User: How does this nanobody sit on its target, the DNA replication and repair protein RecF from Pseudoalteromonas atlantica?
Target: MKLDSVQIRNLRNLQHVTFKPSHGVNFILGINGSGKSSILEAIHYLGFGRSFRTSKHKNVIQNEQESFTVFCECLEDSTTQRLGLSRSINDTVSVSINGIKGNKVSDLVSLLPVQIFTPQSSDILLGAPKLRRKYIDWCLFHVEHSFLTCSNAYSRLLKHNNALCRKQQVGYANPQRVYWTDLLAQYGSELTEFRNAMMTRLIPLITSNLAQFLPEFCVEISYYRGWEKGLELNEALTKSADRDYKNGYISVGPHKADVRFKISGKPAQEVLSRGQLRMLVAALQLATTQCLMSYTQKTCIFLLDDVGAELDAAKREVFIDRLLESNTQLFVTAIEEHQLEFIDKYQNKKMFHVEHGQVREES
Starting design: EVQLVESGGGLVQPGRSLTLSCAASGFTFNETYYSWYRQAPGKQRELVAFIYGDSTLSADSVKGRFTISRDNAKNSIYLQMNSLRPEDTALYYCAAETLDMTTGEVSMDYWGQGTQVTVSS

Folding the sequences together gives this model.
């Protein structure tokens, strides 16, 4: 699904912005503080239900406003879809799909696969395993219809089982604890099967992309499922039970999973420079874009924030070429026009200038 | 304001059925886990069942007898209680928890005031 029009109201310095993007690549030029990243934040909000810049929704709402709104029209199978999200200062979220309100945020975000590459994207590699789990789970959310239900059930069961561990820690034993732990194992095993299948598909794509982005390195990619090899999850939970009761939480399972990247036996983040880590992230995100297209035939909306600071000119061109080959709609921000000279070869493009929170299309 | 209001409790004979209702307001109904808990006199509160979307799970003690369901149009959650037993006598609470899609954490617990179910001949 590709965006035909975007309307943004009261989002940071964007009071009322409307523009009609190209289905190909869209370049957004402006100095820092002009509002170019806020345009990407608006599109990101449609695809994630949250900001990539802040966890606090009040920081996204324009000063002295009660809410922000993002609205778009997009094309799906020759049918125009109308999608909107509004979030208020009191944290009320309203989702509209084709004029019908009362929809879930998950309904909206499932319609618009969005990915973003920012200066902070290296946090996928440098940060906690939770960020690498989110990477896999984003792809699963868009590819596997039953994934969200399974993941949510596992999360609720995990909360309940952690509460049972805390009660046992202070001397209260729930007579149904084995029943609840067995359900946790059942959903945890299903969640793990989803992730194993996804990693089997992603690793060859990542490896192929790395041959282009980091040809000088052989990156070994492995998946840790969150518990000891050779055990079923229920066996692992039984084995850890005394420790978990003493500590007050479940210590094994898919909530402890990780994706590991190694070069010559060392963690890749210890070997690669910051620029090389960005290339590894680019390879990861290209792989999920390729996987999405292969499985669902859906197009991805891809956001490249501050491309001039993150990638050199040759790497920018390779990355954009590979994304366009996957039939993605691109939105690229840059400070200076000369950072984009290599991409004049693309015919399906639009240029936008952002100044003081206003957007103007270049003729 | 978030509010949960339970109804449908009462005195019933063993083997009969009862339907509890929980009206939810002041919040995104569809993004929320809803649960039924019960507390018998002198006992701790225990989880009976929960629902998120179409996914439901129930405690072993009520499996096959109690069914949790939801009506999105009415913002209501139900507990259908069949084949009632004297040990089902308790104060029944509706609870709501919000899943944070960003972190995957369950946050914010809201509780109703409860509705009494008494099963006796």
């Amino acid at each position: 699904m590709k965006l035909d029009s975007v309307q943004i109201r009261n989002l940071r310095n964007l009071q009322h912005v409307t523009f009609k993007p190209s289905h190909g690549v869209n370049f957004i030029l402006g100095i820092n503080g002009s509002g170019k990243s806020s345009i990407l934040e608006a599109i990101h909000y449609l695809g994630f239900g949250r900001s990539f810049r802040t966890s606090k929704h009040k920081n996204v709402i324009q000063n002295e406003q009660e809410s922000f709104t993002v609205f778009c029209e997009c094309l799906e199978d020759s049918t125009t879809q109308r999608l909107g999200l509004s979030r208020s200062i009191n944290d009320t979220v309203s989702v509209s799909i084709n004029g019908i309100k009362g929809n879930k945020v998950s309904d909206l975000v499932s319609l618009l696969p969005v990915q973003i590459f920012t200066p902070q994207s290296s946090d996928i590699l440098l940060g906690a395993p939770k960020l690498r789990r989110k990477y896999i789970d984003w792809c699963l959310f868009h590819v596997e219809h039953s994934f969200l239900t399974c993941s949510n059930a596992y999360s609720r069961l995990l909360k309940h089982n952690n509460a049972l561990c805390r009660k046992q820690q202070v001397g209260y034993a729930n007579p149904q604890r084995v029943y609840w732990t067995d359900l946790l194992a059942q959903y945890g095993s299903e969640l793990t099967e989803f992730r194993n299948a996804m990693m089997t598909r992603l690793i060859p794509l990542i490896t192929s992309n790395l041959a282009q982005f980091l040809p000088e390195f052989c990156v070994e990619i492995s998946y840790y499922r969150g518990w000891e090899k050779g055990l079923e999850l229920n066996e692992a939970l039984t084995k850890s039970a005394d420790r978990d009761y003493k500590n007050g939480y479940i210590s094994v399972g898919p909530h402890k999973a990780d994706v590991r990247f190694k070069i010559s036996g060392k963690p890749a983040q210890e070997v690669l420079s910051r620029g090389q880590l960005r290339m590894l992230v680019a390879a990861l995100q290209l792989a999920t874009t390729q996987c999405l297209m292969s499985y669902t035939q859906k197009t991805c909306i891809f956001l490249l924030d501050d491309v001039g600071a993150e990638l050199d000119a040759a790497k920018r061109e390779v990355f954009i070429d590979r994304l366009l080959e996957s039939n993605t709609q691109l939105f690229v921000t840059a400070i200076e026009e000369h950072q984009l000279e290599f991409i004049d070869k693309y015919q399906n493009k639009k240029m936008f200038h952002v100044e003081h929170g206003q957007v103007r299309e270049e003729s | 304001e978030v509010q949960l209001v339970e109804s449908g409790g009462g005195l019933v004979q063993p083997g009969r059925s009862l339907t509890l209702s929980c009206a939810a307001s002041g919040f995104t109904f569809n993004e929320t886990y809803y649960s039924w808990y019960r507390q018998a006199p002198g006992k701790q509160r225990e989880l009976v069942a929960f629902i998120y979307g179409d996914s439901t799970l129930s405690a072993d003690s009520v499996k096959g007898r109690f069914t949790i369901s939801r009506d999105n149009a009415k913002n209501s959650i139900y507990l259908q209680m069949n084949s009632l037993r004297p040990e089902d006598t308790a104060l029944y609470y509706c609870a709501a928890e919000t899943l944070d899609m960003t972190t995957g954490e369950v946050s914010m617990d809201y509780w109703g005031q409860g509705t009494q179910v008494t099963v006796s001949s």

Advisor: The binder's CDR2 and neighboring framework lie against target helices bearing R156, L157 and W180. CDR1 meets the target around K104, while CDR3 reaches target R50, K134 and K159. Residues are numbered sequentially along each chain, not by an antibody scheme. All structures and outcomes here are computed, not measured.

User: Does the G104S variant of the binder enhance binding?

Advisor: No, it reduces predicted binding. G104 in CDR3 has no lasting target contact, and with serine there the binder cannot be placed reliably. The loop may need glycine's backbone freedom, though the contacts cannot show that. The starting sequence remains the working design.

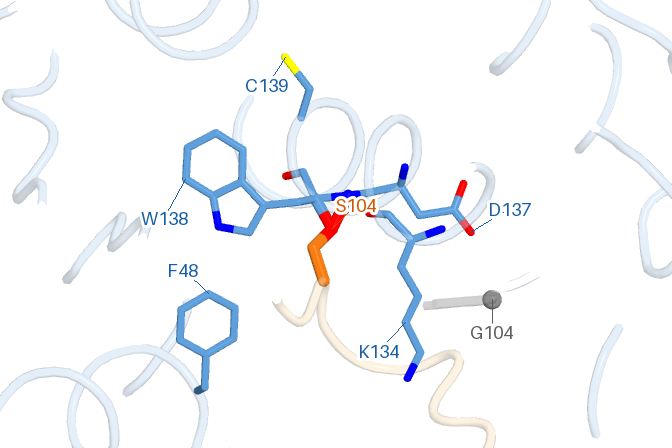
G104S, with the old binder overlaid on the new pose, shows the old residue in gray, the new in orange, and target residues including K134, D137 and W138 in blue. Each close-up shows one of several predicted models, with close polar atoms joined by dashes; the text counts only contacts that most of the models share.

User: Can I order T32R without worrying about losing binding?

Advisor: Yes, binding is predicted to improve greatly. Neither threonine nor arginine at this CDR1 position holds a steady contact with the target, and binder E97 stops packing against target K159, so the contacts do not explain the gain. T32R enters the working design.

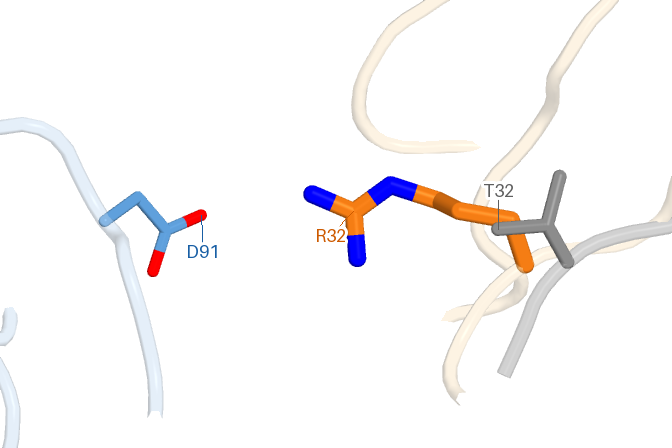
T32R is shown with target D91.

User: What is the expected effect of T102Q on binding?

Advisor: Essentially none is expected. In CDR3, T102 hydrogen-bonds to target R50 and, through its backbone, to target K134. Glutamine gives these up to rest against target F48 and F141, apparently an even trade. The working design keeps threonine.

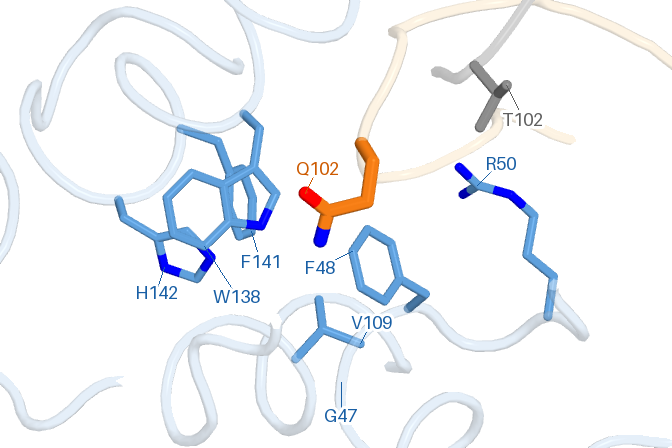
T102Q is shown near target F48, R50 and F141, with the old binder overlaid on the new pose.

User: Is binding gained or reduced with T102F?

Advisor: Gained, in the prediction. Phenylalanine also gives up threonine's hydrogen bonds and reaches target F48 and F141, but unlike glutamine it stays against target R50. Binder M101 now meets target F141 too. An aromatic ring probably suits this largely nonpolar patch better than a polar side chain does. T102F is carried forward.

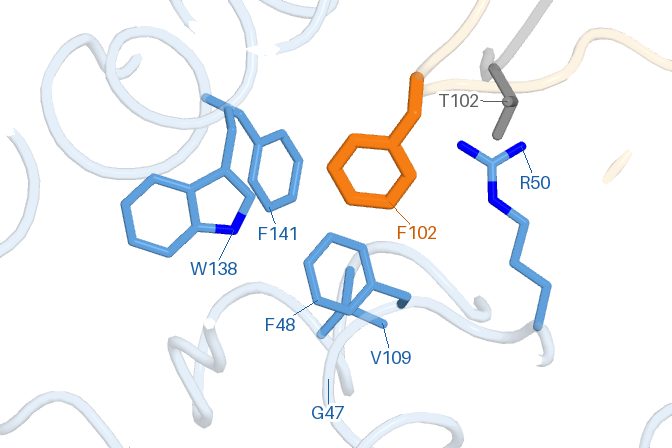
T102F is shown with target F48, R50 and F141, the old binder again superimposed on the new pose.

User: Is V106W a gain-of-affinity mutation?

Advisor: No, predicted affinity is about unchanged. V106 in CDR3 touches target K159, and tryptophan extends this to target S155 and R156, with a hydrogen bond to S155. Other contacts form elsewhere, but CDR1 loses hydrogen bonds to target V93 and N152, which may offset the additions. Valine stays.

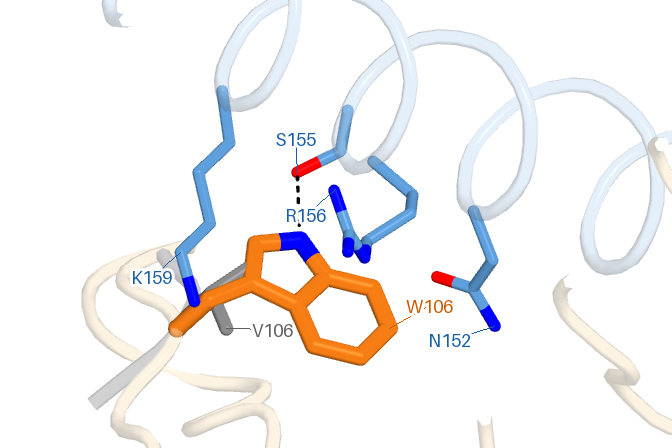
V106W is shown beside target S155, R156 and K159.

User: Does the M101Y variant enhance binding?

Advisor: No, it reduces computed binding. M101 in CDR3 nestles among target V105, S106, V109 and F141. Tyrosine keeps F141 but leaves the others for target F147 and L148, hydrogen-bonding to the backbone of target D137. Binder E105 also loses its salt bridge to target K130. The new contacts seem not to repay the lost ones, and the mutation is dropped.

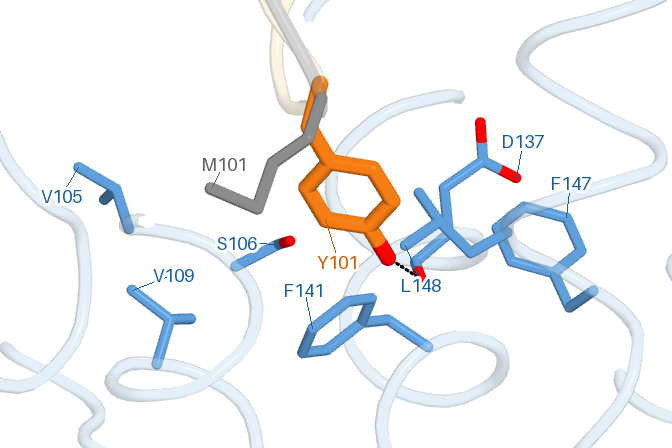
M101Y is shown among target V109, D137, F141, F147 and L148.

User: Can I order M101V without risking binding?

Advisor: No, binding is predicted to drop. Of methionine's partners, valine retains only target F141, and the salt bridge from binder E105 disappears again. This short, branched side chain probably cannot span the hydrophobic patch to target V109. The working design is unchanged.

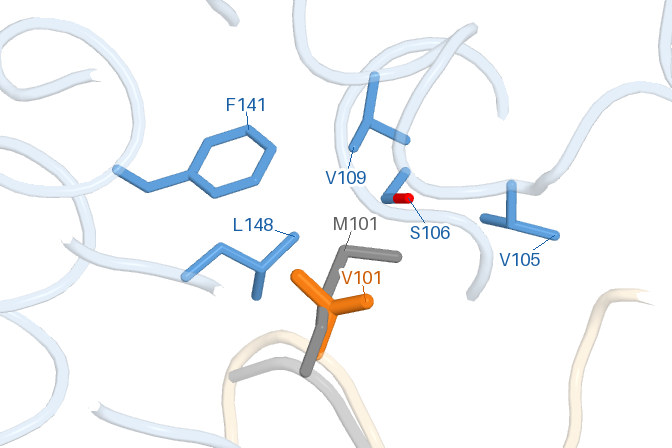
M101V is shown with target V105, S106, V109 and F141.

User: What effect should I expect from M101W?

Advisor: It is expected to enhance binding. Tryptophan leaves target V105 and S106 but keeps V109 and F141, and it both packs against target F48 and hydrogen-bonds to its backbone. Binder F102 also gains contact with target K134. The binder's E105 salt bridge is lost here too, so that loss alone is unlikely to explain the tyrosine and valine results. The advantage probably lies in reaching F48 while still covering V109. M101W joins the working design.

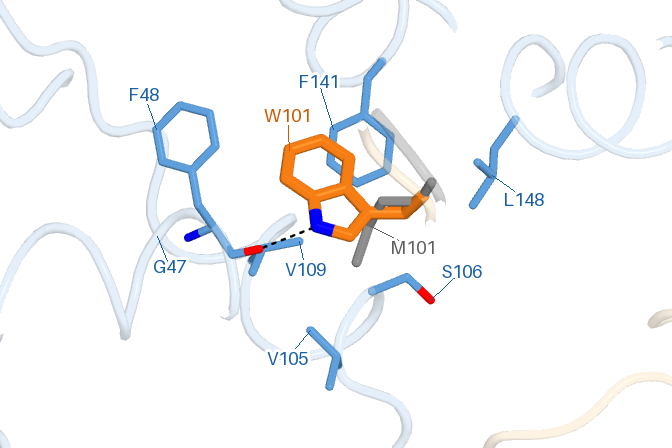
M101W is shown among target F48, V109 and F141.

User: Is binding gained or reduced with L57F and W101L together?

Advisor: Greatly reduced, by prediction. In CDR2, phenylalanine keeps leucine's contacts with target L157, L183 and Y187 and adds A153. In CDR3, L101 touches target S106, V109, F141 and L148 but loses the packing and hydrogen bond at F48. That loss is a plausible cause, although crowding at binder position 57 cannot be excluded. Neither mutation is kept.

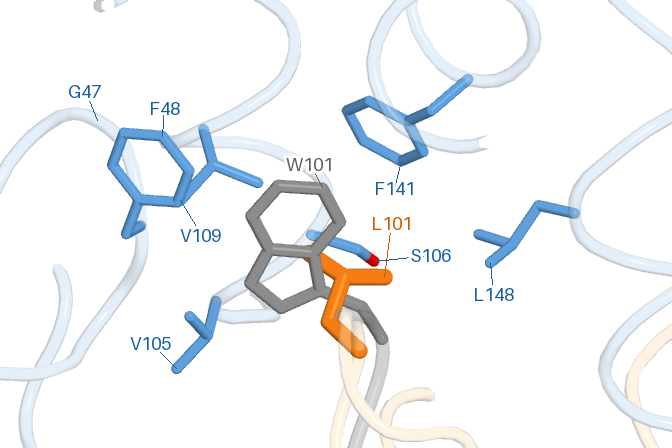
W101L is shown with target F48, S106, V109, F141 and L148.

User: Is N30W with F50E a gain-of-affinity pair?

Advisor: No, modelled affinity stays about level. N30 in CDR1 only grazes the target loop from G102 to K104, whereas tryptophan lies along it. In CDR2, glutamate trades phenylalanine's contact with target L157 for a salt bridge to target R156, which loses its hydrogen bond with binder Y37. Gains and losses may cancel, and the working design takes neither mutation.

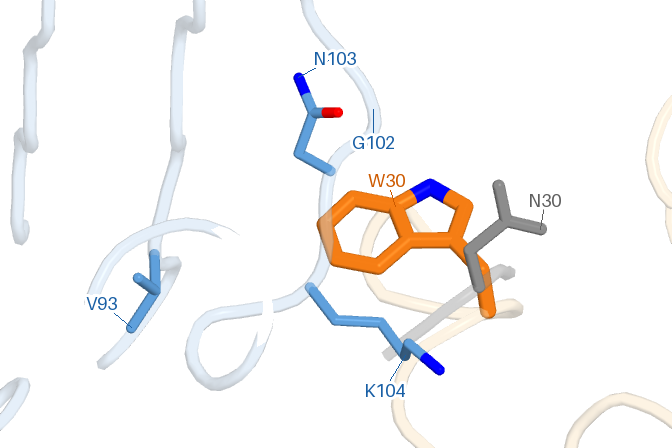
N30W is shown beside target G102, N103 and K104.

User: Does the variant with E31Q and L57V enhance binding?

Advisor: Yes, it enhances predicted binding. E31 in CDR1 lies against target K104 and V105, hydrogen-bonding to the V105 backbone. Glutamine bonds instead to the backbone of target V93 and N103, perhaps because its amide can donate hydrogen bonds as well as accept them. The smaller V57 leaves target L157, L183 and Y187 for W180, which binder A59 now touches too. Both mutations are carried forward, and their contributions cannot be separated.

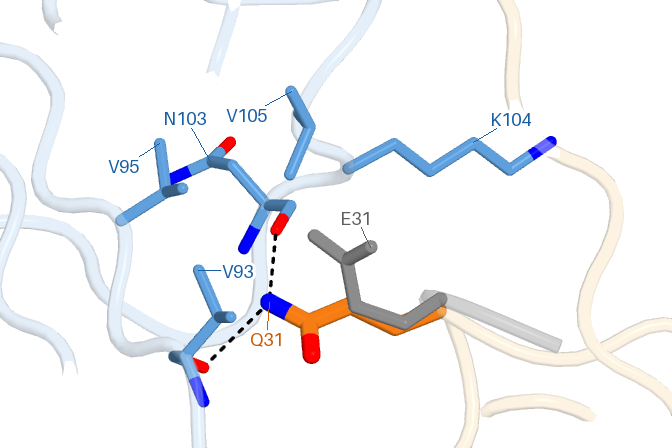
E31Q is shown with target V93, N103, K104 and V105.

User: Can I order Y33D with S58I without losing binding?

Advisor: Yes, predicted binding improves slightly. Y33 in CDR1 only brushes target K104 and N152, while aspartate forms a salt bridge with that lysine. Binder position 58, in CDR2, hydrogen-bonds to target Y179 through its backbone with either side chain. The charge pair is the more visible change, but neither mutation is assessed alone. Both enter the working design.

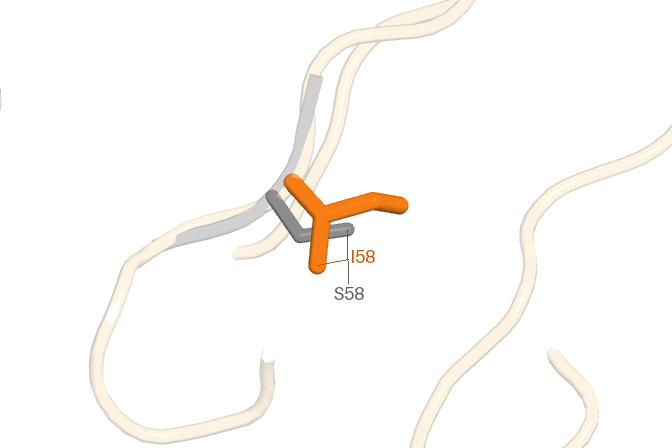
S58I is shown with no target residue close enough to draw.

User: What is the expected effect of I58F plus M108L?

Advisor: They are expected to have little or no effect. Binder F58 keeps the backbone hydrogen bond to target Y179, and L108 in CDR3 rests on target K159 as methionine does. Both positions keep their roles, which may explain the tolerance, despite some lost packing elsewhere. The working design stays as it is.

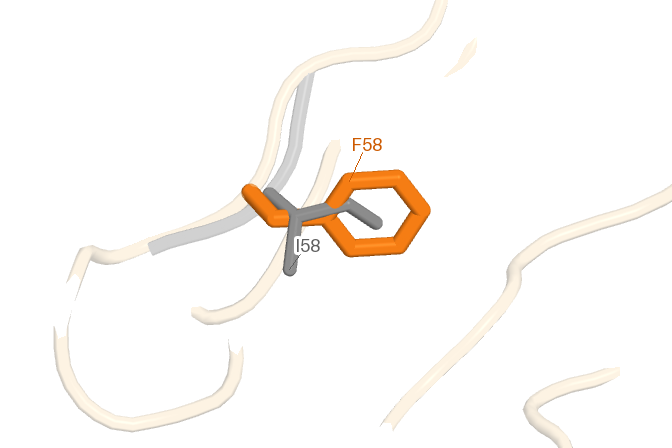
I58F is shown without target residues, as none lies near enough.

User: Is binding gained or reduced with F50D and V106S?

Advisor: Reduced, according to the prediction. Aspartate forms a salt bridge with target R156 but loses phenylalanine's contact with target L157. In the working design, V106 lies against target S155, R156 and K159 and makes a backbone hydrogen bond to K159, whereas serine scarcely reaches that lysine. Both mutations remove nonpolar surface, so either could be responsible. Neither is kept.

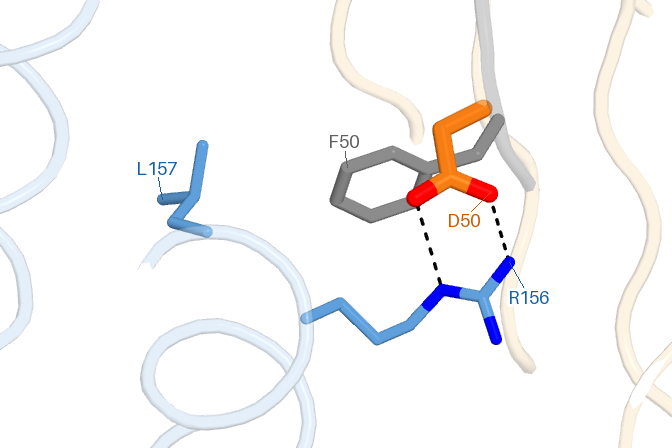
F50D is shown beside target R156 and L157.

User: Is N30E with V57R a gain-of-affinity pair?

Advisor: No, it reduces predicted affinity. Glutamate turns asparagine's glancing contact into packing and a hydrogen bond with the backbone of target G102, but neighboring binder Q31 loses its bond to target V93. Arginine leaves target W180 to pack and hydrogen-bond with target Y187. A charge on this mostly hydrophobic surface may be costly, as may the rearranged CDR1 contacts. The pair is dropped.

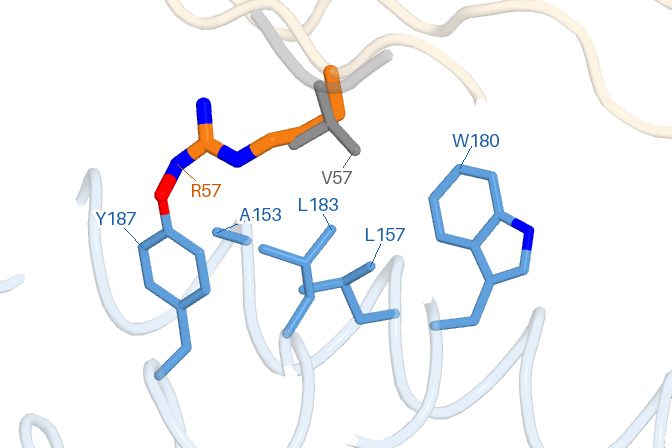
V57R is shown among target L157, W180, L183 and Y187.

User: Which design ranks best overall?

Advisor: The working design with E31Q, T32R, Y33D, L57V, S58I, M101W and T102F. It is predicted to bind far better than the start, and its interface is modelled with confidence.
Final design: EVQLVESGGGLVQPGRSLTLSCAASGFTFNQRDYSWYRQAPGKQRELVAFIYGDSTVIADSVKGRFTISRDNAKNSIYLQMNSLRPEDTALYYCAAETLDWFTGEVSMDYWGQGTQVTVSS

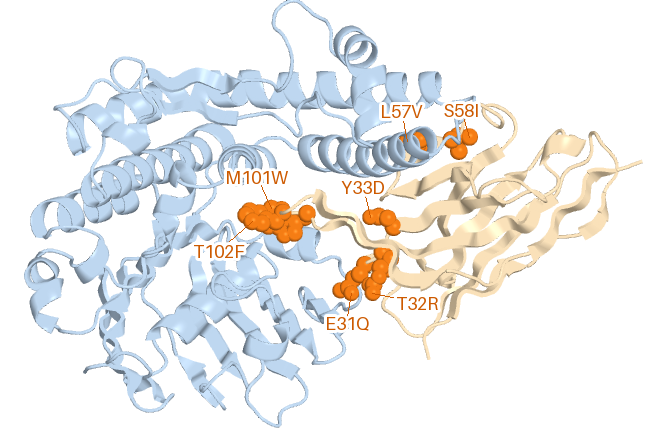
The final complex is shown with the target in pale blue, the binder in pale orange, and side chains that differ from the start as orange spheres.

User: What does this target want from a binder?

Advisor: The predictions favor aromatic CDR3 residues on the target's F48 and F141 patch: phenylalanine at binder position 102, and tryptophan at 101, where it covers target V109 and bonds to the F48 backbone. In CDR1 they strongly favor R32, for reasons the contacts do not reveal. With support only from paired mutations, they also favor binder Q31 against the target backbone, binder V57 against target W180 and, slightly, binder D33 opposite target K104.

Along the target's helices, the favored design surrounds R156 with binder Y37, F50, E97 and V106, and sets binder L47 against target H160 and W180. Binder position 58 contributes through its backbone and appears tolerant of different side chains.

The predictions disfavor serine at binder position 104 and tyrosine or valine at 101, along with the pairs L57F with W101L, F50D with V106S, and N30E with V57R. An added hydrogen bond or salt bridge does not reliably improve predicted binding, particularly when existing nonpolar packing is given up for it.